# Designing a Minibinder for UPF0179 Protein DRN81_01025

The target is UPF0179 protein DRN81_01025, from the TACK group.

Target sequence: MKTLVSAELTKVGEKFIHAGMANVCKKCRLKKVCMGNLKIGRIYKIVKIYDKIFPCEIYGSVKLAEVEPAPLLIAYPSSKVISNALMTYSQIPCDISDCEYFGYCGKVRGLKEGDKFKIVKVAIEKIRCRKGYDLKLLEVQPIV

Starting binder, 64 residues: ASRLAILRSLFRKFIEKFIKEIPKEYAEEVERRFTERGLREFFRLFGRGLQRAFERFVRRELRA

Every structure and every binding outcome here is computed, not measured, so read each as a prediction.

## Helix 1 and the turn into helix 2

Problem: What's the predicted binding outcome of round 1, I22F + Y26E + L45K, on the starting binder?

Solution: No meaningful shift is predicted, so the starting binder remains the working design. I22 and Y26 sit on the binder's helix 2, and L45 on helix 3. The swaps bring in a larger aromatic ring, an acid and a positive charge. Neither version settles into a modelled pose that can be trusted, so there are no reliable contacts to explain the result.

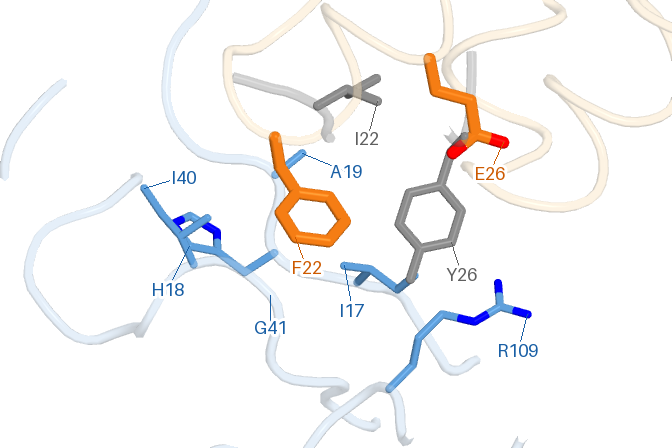
Close-up of I22F and Y26E, with the old side chains gray, the new ones orange and target residues including I17, A19, I40 and R109 in blue. Here and below, any dashes link polar atoms that lie close in one sampled model; the discussion ignores those that don't recur across predictions.

Problem: Say we engineer F18M + I22F + A53L into the binder for round 2. Gain, loss, or no real change in predicted binding?

Solution: A loss is predicted, and the swaps are dropped. F18 is on helix 1, I22 on helix 2 and A53 on helix 4. Methionine replaces a ring, phenylalanine adds one, and leucine enlarges a small side chain. Again there is no dependable pose before or after, so the contacts can't say which swap matters.

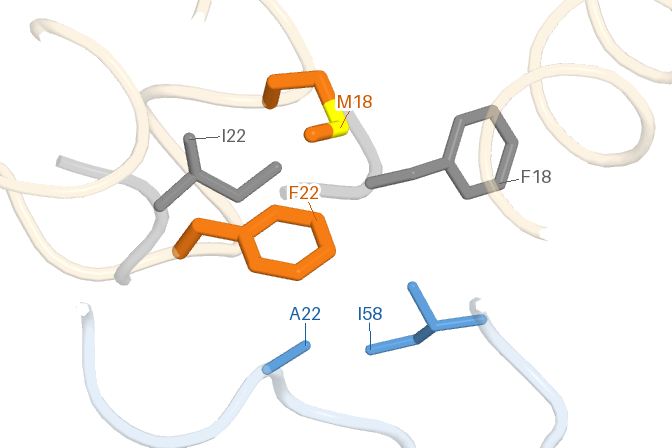
Close-up of F18M and I22F, with the old binder laid onto the new pose, near target residues A22 and I58.

Problem: If it isn't too much trouble, could you let me know whether F18Y + I19N + K20F, round 3, is likely to hurt the interaction with the target?

Solution: No, it should actually help: the model ranks it better, and all three swaps are carried forward. A readable interface now appears. Binder Y18 packs against target I58, and its backbone hydrogen-bonds with the backbone of N23. N19, in the loop after helix 1, makes only light contact with M21, A22 and N23. Next to it, F20 packs on A22 and I58. An aromatic ring probably suits these apolar neighbors better than the charged lysine did, though the three swaps came together and can't be credited separately.

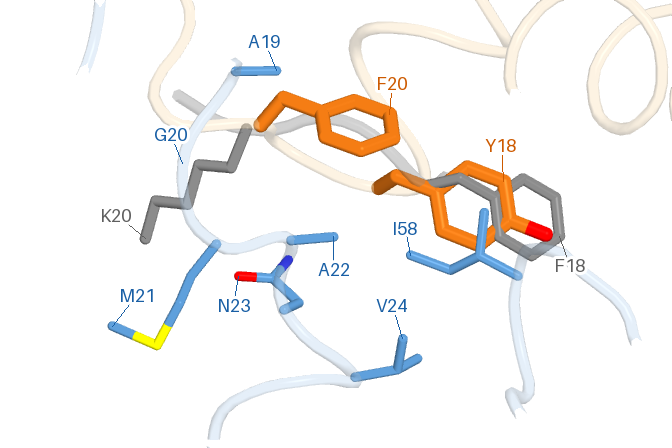
Close-up of K20F and F18Y, with target residues including A22, N23, V24 and I58.

Problem: Tell me if Y18Q + P23Y, round 4, compromises predicted binding.

Solution: No, binding is predicted to stay intact, at about the same level, and the working design is kept. Y18's packing on I58 and its backbone bond with N23 fade to light touches on A22, N23 and I58. On helix 2, residue 23 goes from grazing I40 and K112 as proline to packing on A19 as tyrosine. F20 also gains M21, while E21 loses its packing on M21 and both hydrogen bonds there. The new aromatic contact at A19 may offset some of what is lost.

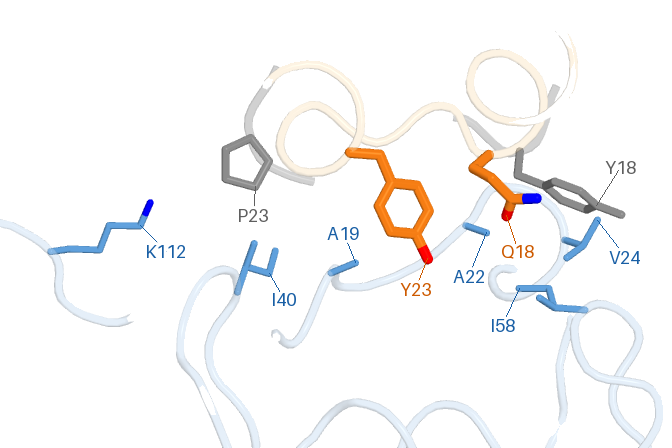
Close-up of Y18Q and P23Y, with target residues including A19, A22, I40 and I58.

## Helices 3 and 4 against the target's strands and loops

Problem: Is the Y18F + L45I + A53R variant of round 5 predicted to be worse at binding the target than the working design?

Solution: Yes, it is predicted to be far worse, and it is set aside. In the working design, Y18 packs on I58 and shares a backbone bond with N23. L45, on helix 3, packs on I17 in a target strand and pairs with it backbone to backbone. A53, on helix 4, packs on I58. The variant has no trustworthy pose, so none of these contacts can be confirmed. A large, charged arginine is probably a poor replacement for the small alanine facing apolar I58, but the round doesn't isolate it.

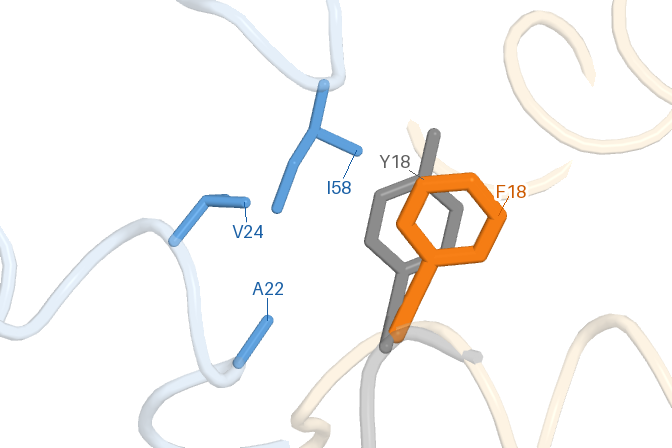
Close-up of Y18F, with the variant laid onto the earlier design's pose, near target residues A22, V24 and I58.

Problem: What's the predicted binding outcome of F20W + F46V + R52Y in round 6?

Solution: No meaningful shift is predicted, so the working design stays as it was. W20 keeps the loop's packing on A22 and I58 and adds A19. On helix 3, F46 packs on I17 and A19, whereas V46 only brushes F16 and I17. On helix 4, R52 gives up its salt bridge with target E8, but Y52 packs on E8 and L9 instead. Elsewhere, Y18 gains V24, I22 gains G41 and P23 gains A19, while E21 loses its contacts with M21. The gains and losses probably come close to balancing.

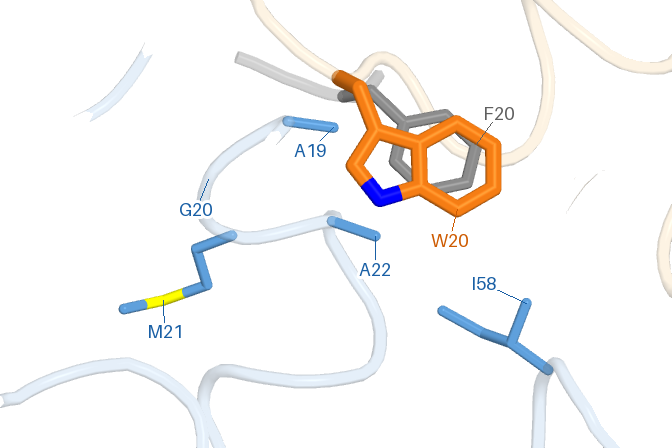
Close-up of F20W, with target residues including A19, M21, A22 and I58.

Problem: Say we engineer G49D + L50E into helix 4 for round 7. Gain, loss, or no real change in predicted binding?

Solution: A large loss is predicted, and neither swap is kept. G49 lightly touches S6, E8 and Y59 of the target, while L50 packs on Y59. With both residues made acidic, the modelled pose can no longer be trusted. Negative charge added beside E8 is likely to be repelled, although the round can't separate that from the loss of the leucine.

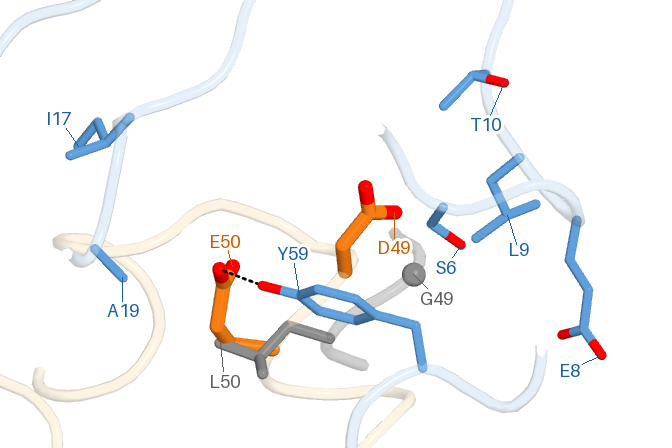
Close-up of G49D and L50E, with target residues including S6, E8, L9 and Y59.

## Helix 2 and the basic and acidic edges

Problem: If it isn't too much trouble, could you let me know whether E21L + R52E + A53L, round 8, is likely to hurt the interaction with the target?

Solution: Yes, it likely hurts it badly, and the working design is unchanged. At the start of helix 2, E21 packs on G20, M21 and I40. It also bonds with M21 twice, once backbone to backbone and once from its side chain to M21's backbone. On helix 4, R52 forms a salt bridge with E8, and A53 packs on I58. The variant gives no dependable pose. R52E sets an acid against acidic E8, a likely source of repulsion, but the other two swaps may contribute.

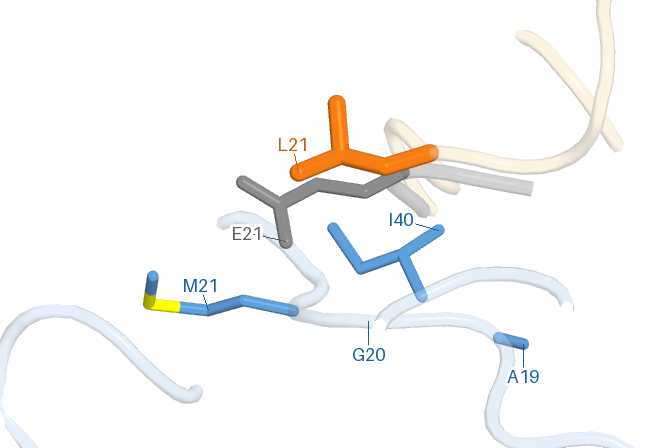
Close-up of E21L, with target residues A19, G20, M21 and I40.

Problem: Tell me if E29L + A53T, round 9, compromises predicted binding.

Solution: No, binding is predicted to stay intact, with no real gain either, so the swaps aren't carried forward. E29, on helix 2, has salt bridges with target K107 and R109, and L29 loses them without finding a steady contact. On helix 4, T53 keeps the packing on I58, and its side chain adds a hydrogen bond to I58's backbone. Elsewhere, E21 loses its backbone bond with M21, and I22 loses both its backbone bond with A19 and its packing there. Threonine's extra bond may partly make up for these losses.

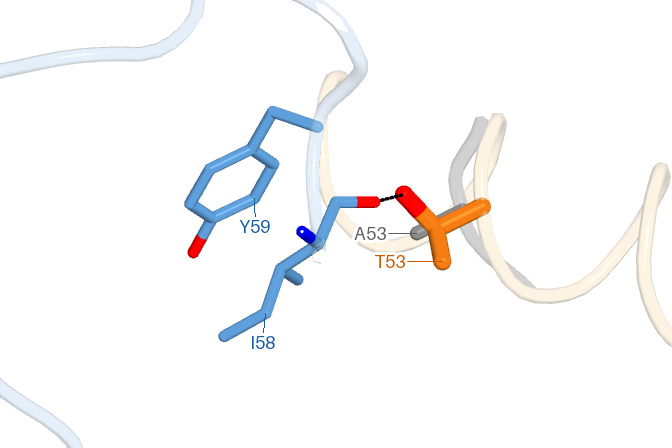
Close-up of A53T, with target residues I58 and Y59.

Problem: Is the N19T + E25D + R56W variant of round 10 predicted to be worse at binding the target than the working design?

Solution: Yes, it is predicted to be far worse, and it is not adopted. N19 only grazes M21, A22 and N23, and E25, on helix 2, only grazes K107. R56, on helix 4, does more: it forms a salt bridge with E8, and its side chain hydrogen-bonds to the backbones of I58 and Y59. The variant has no reliable pose. Tryptophan carries no positive charge to pair with E8, which probably matters, though all three swaps arrived together.

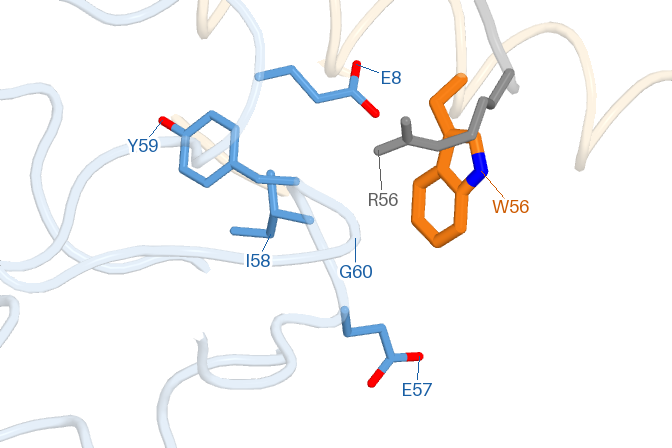
Close-up of R56W, with target residues including E8, I58 and Y59.

Problem: What's the predicted binding outcome of E25D + E29L + L50T in round 11?

Solution: A reduction is predicted, so the working design holds its place. The swaps affect E25's light touch on K107, E29's salt bridges with K107 and R109, and L50's packing on Y59. No trusted pose remains to show what replaces them. Threonine offers less apolar surface to Y59 than leucine does, a plausible cost. E29L was tolerated beside A53T in round 9, so it is not clearly to blame.

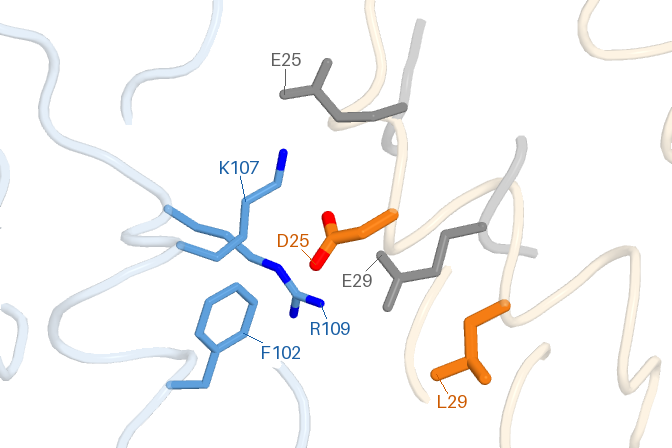
Close-up of E29L and E25D, with target residues F102, K107 and R109.

## Helix 1, helix 3 and the start of helix 2

Problem: Say we engineer R8K + L10A + R44K into the binder for round 12. Gain, loss, or no real change in predicted binding?

Solution: A gain is predicted, and all three swaps join the working design. R8 and L10, on helix 1, have no steady target contact before or after. On helix 3, residue 44 loses only a light touch on K15. Elsewhere, Y18 picks up V24 and R52 adds packing on E8, while Y26 lets go of I17. These small shifts don't clearly explain the improvement.

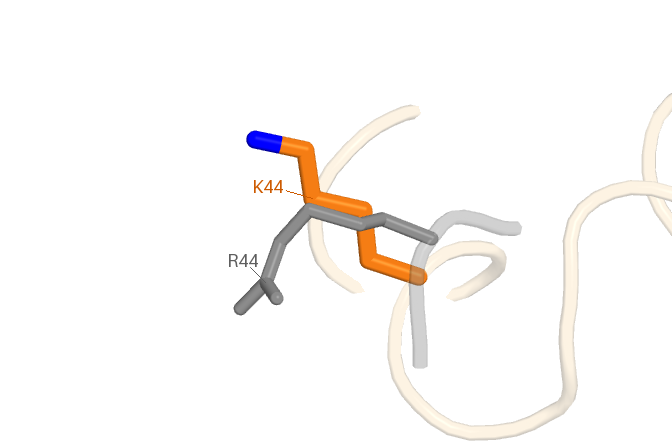
Close-up of R44K, where no target residue is close enough to be drawn.

Problem: If it isn't too much trouble, could you let me know whether E21P + G38K + K44S, round 13, is likely to hurt the interaction with the target?

Solution: No, it should actually help, and the working design takes on all three swaps. E21's side chain had been bonding to M21's backbone while packing on I40. P21 instead packs on G20 and M21. K38 and S44, both on helix 3, have no steady contact with the target. An uncharged proline may suit this largely apolar patch, but the round doesn't show that it alone brings the gain.

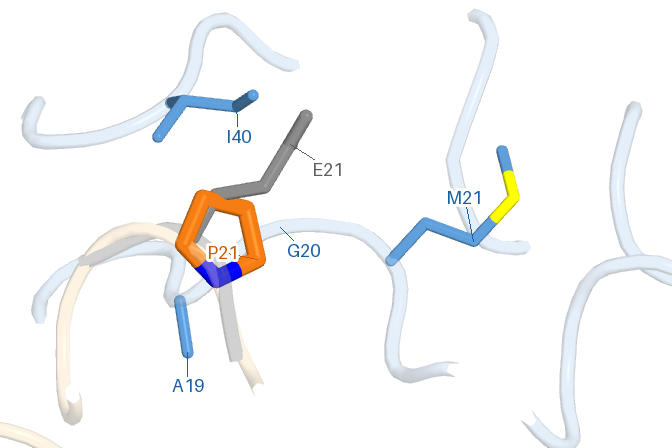
Close-up of E21P, with target residues A19, G20, M21 and I40.

## Helix 4 and the strand around I17

Problem: Tell me if G47F + L50R + R52Q, round 14, compromises predicted binding.

Solution: Yes, binding is predicted to be severely compromised, and the swaps are discarded. G47, in the loop before helix 4, lightly touches E14 and F16. L50 packs on Y59, and R52 packs on E8 and L9 while holding its salt bridge with E8. No dependable pose survives. Neutral glutamine can't keep that salt bridge, a likely cost, although R52Y was tolerated in round 6 and the other swaps may weigh more.

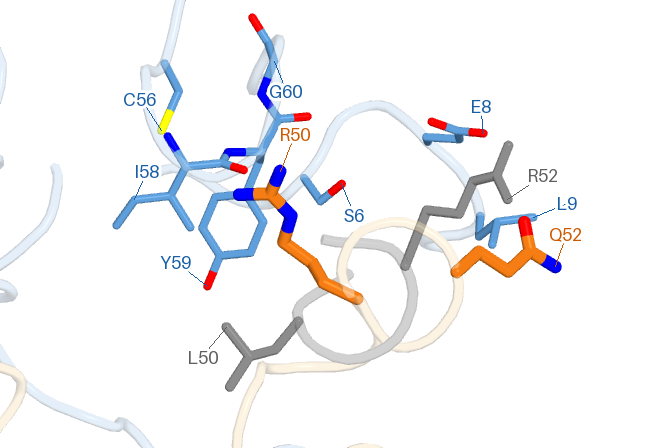
Close-up of L50R and R52Q, with the variant laid onto the earlier design's pose, near target residues including E8, L9, I58 and Y59.

Problem: Is the I22G + P23A variant of round 15 predicted to be worse at binding the target than the working design?

Solution: No, it is predicted to be better, and both swaps are carried forward. I22 had packed on A19, I40 and G41; G22 keeps only the backbone bond with A19. P23's packing on A19 shrinks to a light touch from A23. Y26, further along helix 2, regains its packing on I17. Taken together, the contacts don't account for the gain, since more are lost than made.

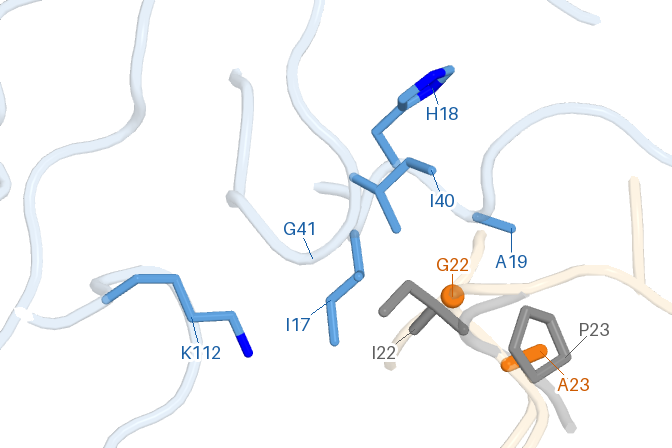
Close-up of I22G and P23A, with target residues including I17, A19, I40 and G41.

Problem: What's the predicted binding outcome of Y18G + P21W + F46K in round 16?

Solution: A large reduction is predicted, so the working design stands. Y18 packs on A22, V24 and I58 and shares a backbone bond with N23. P21 packs on G20 and I40, and F46 packs on I17 and A19. The variant leaves no trustworthy pose. F46K puts a charge where an apolar ring met apolar residues, probably a poor match, but its share of the loss is unknown.

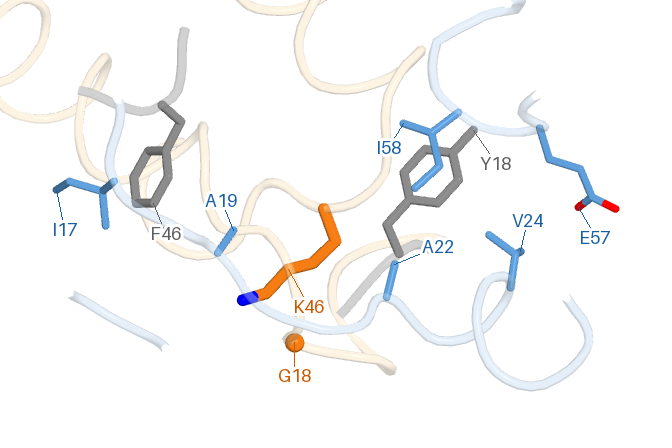
Close-up of F46K and Y18G, with the variant laid onto the earlier design's pose, near target residues including I17, A19, A22 and I58.

Problem: Say we engineer L45M + R52K into the binder for round 17. Gain, loss, or no real change in predicted binding?

Solution: A loss is predicted, and the working design is left alone. M45 keeps everything L45 had: the backbone bond with I17 and the packing on I17 and R109. K52 still packs on L9 but loses both its packing on E8 and the salt bridge there. R48 gains L9, while Y26 loses I17. The missing link to E8 is the likelier reason, since methionine preserves its contacts.

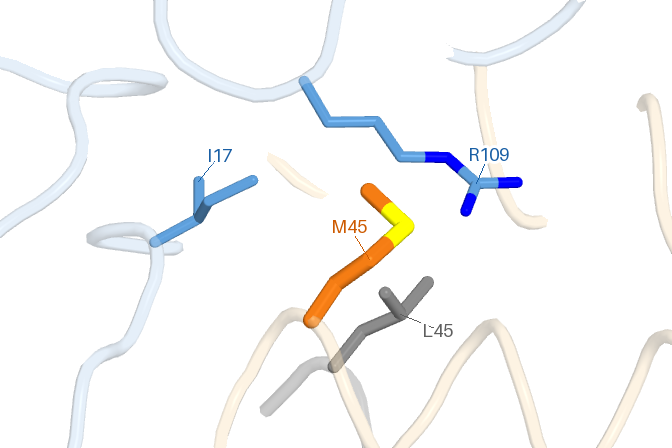
Close-up of L45M, with target residues I17 and R109.

## The whole interface

The best design is the one reached in round 15, predicted to be far better than the starting binder.

Final sequence: ASRLAILKSAFRKFIEKYNFPGAKEYAEEVERRFTERKLREFFSLFGRGLQRAFERFVRRELRA

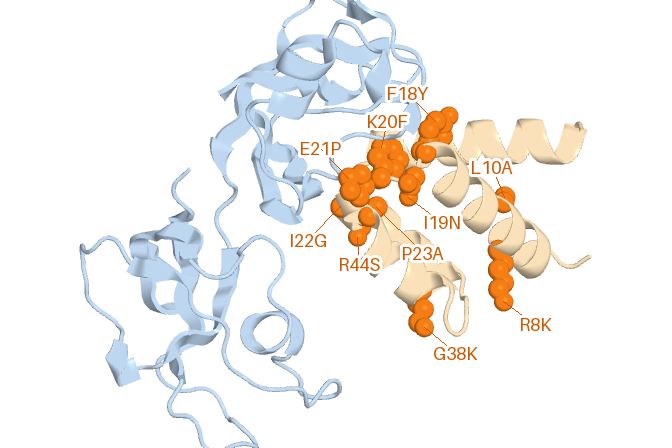
The whole final complex, with the target pale blue, the binder pale orange and the side chains that differ from the start shown as orange spheres.

What does this target want from a binder? Around A22, V24 and I58, the predictions favor aromatic side chains at 18 and 20. Tyrosine and phenylalanine fill those places in the final design. Tryptophan at 20 and glutamine at 18 were each tolerated in one combination, so neither choice is strict.

At the start of helix 2, the predictions favor P21, G22 and A23 near G20, I40 and A19. That preference comes from grouped swaps, and the contacts explain it only in part. Further along, E25 forms a salt bridge with K107 in the final model, a reason to keep an acid there.

Facing I17, the predictions favor apolar side chains at 45 and 46. L45 also has a backbone bond with I17, and valine at 46 was tolerated once. L50 is worth keeping against Y59: acidic, basic and small polar replacements all fell in losing combinations.

Near E8, positive charge looks valuable. R52 and R56 both pair with it, though R52Y once held level. At 53, a small residue fits beside I58; threonine was tolerated, while leucine and arginine appeared only in losing groups.

What should a designer avoid? The predictions argue against acids near E8, charge against I17 and A19, and bulk at 53. R48 also deserves care, because it lies close to the target's like-charged K11 even as its backbone bonds to E14. Most of these lessons rest on swaps made together, so single swaps would be the clearest next test.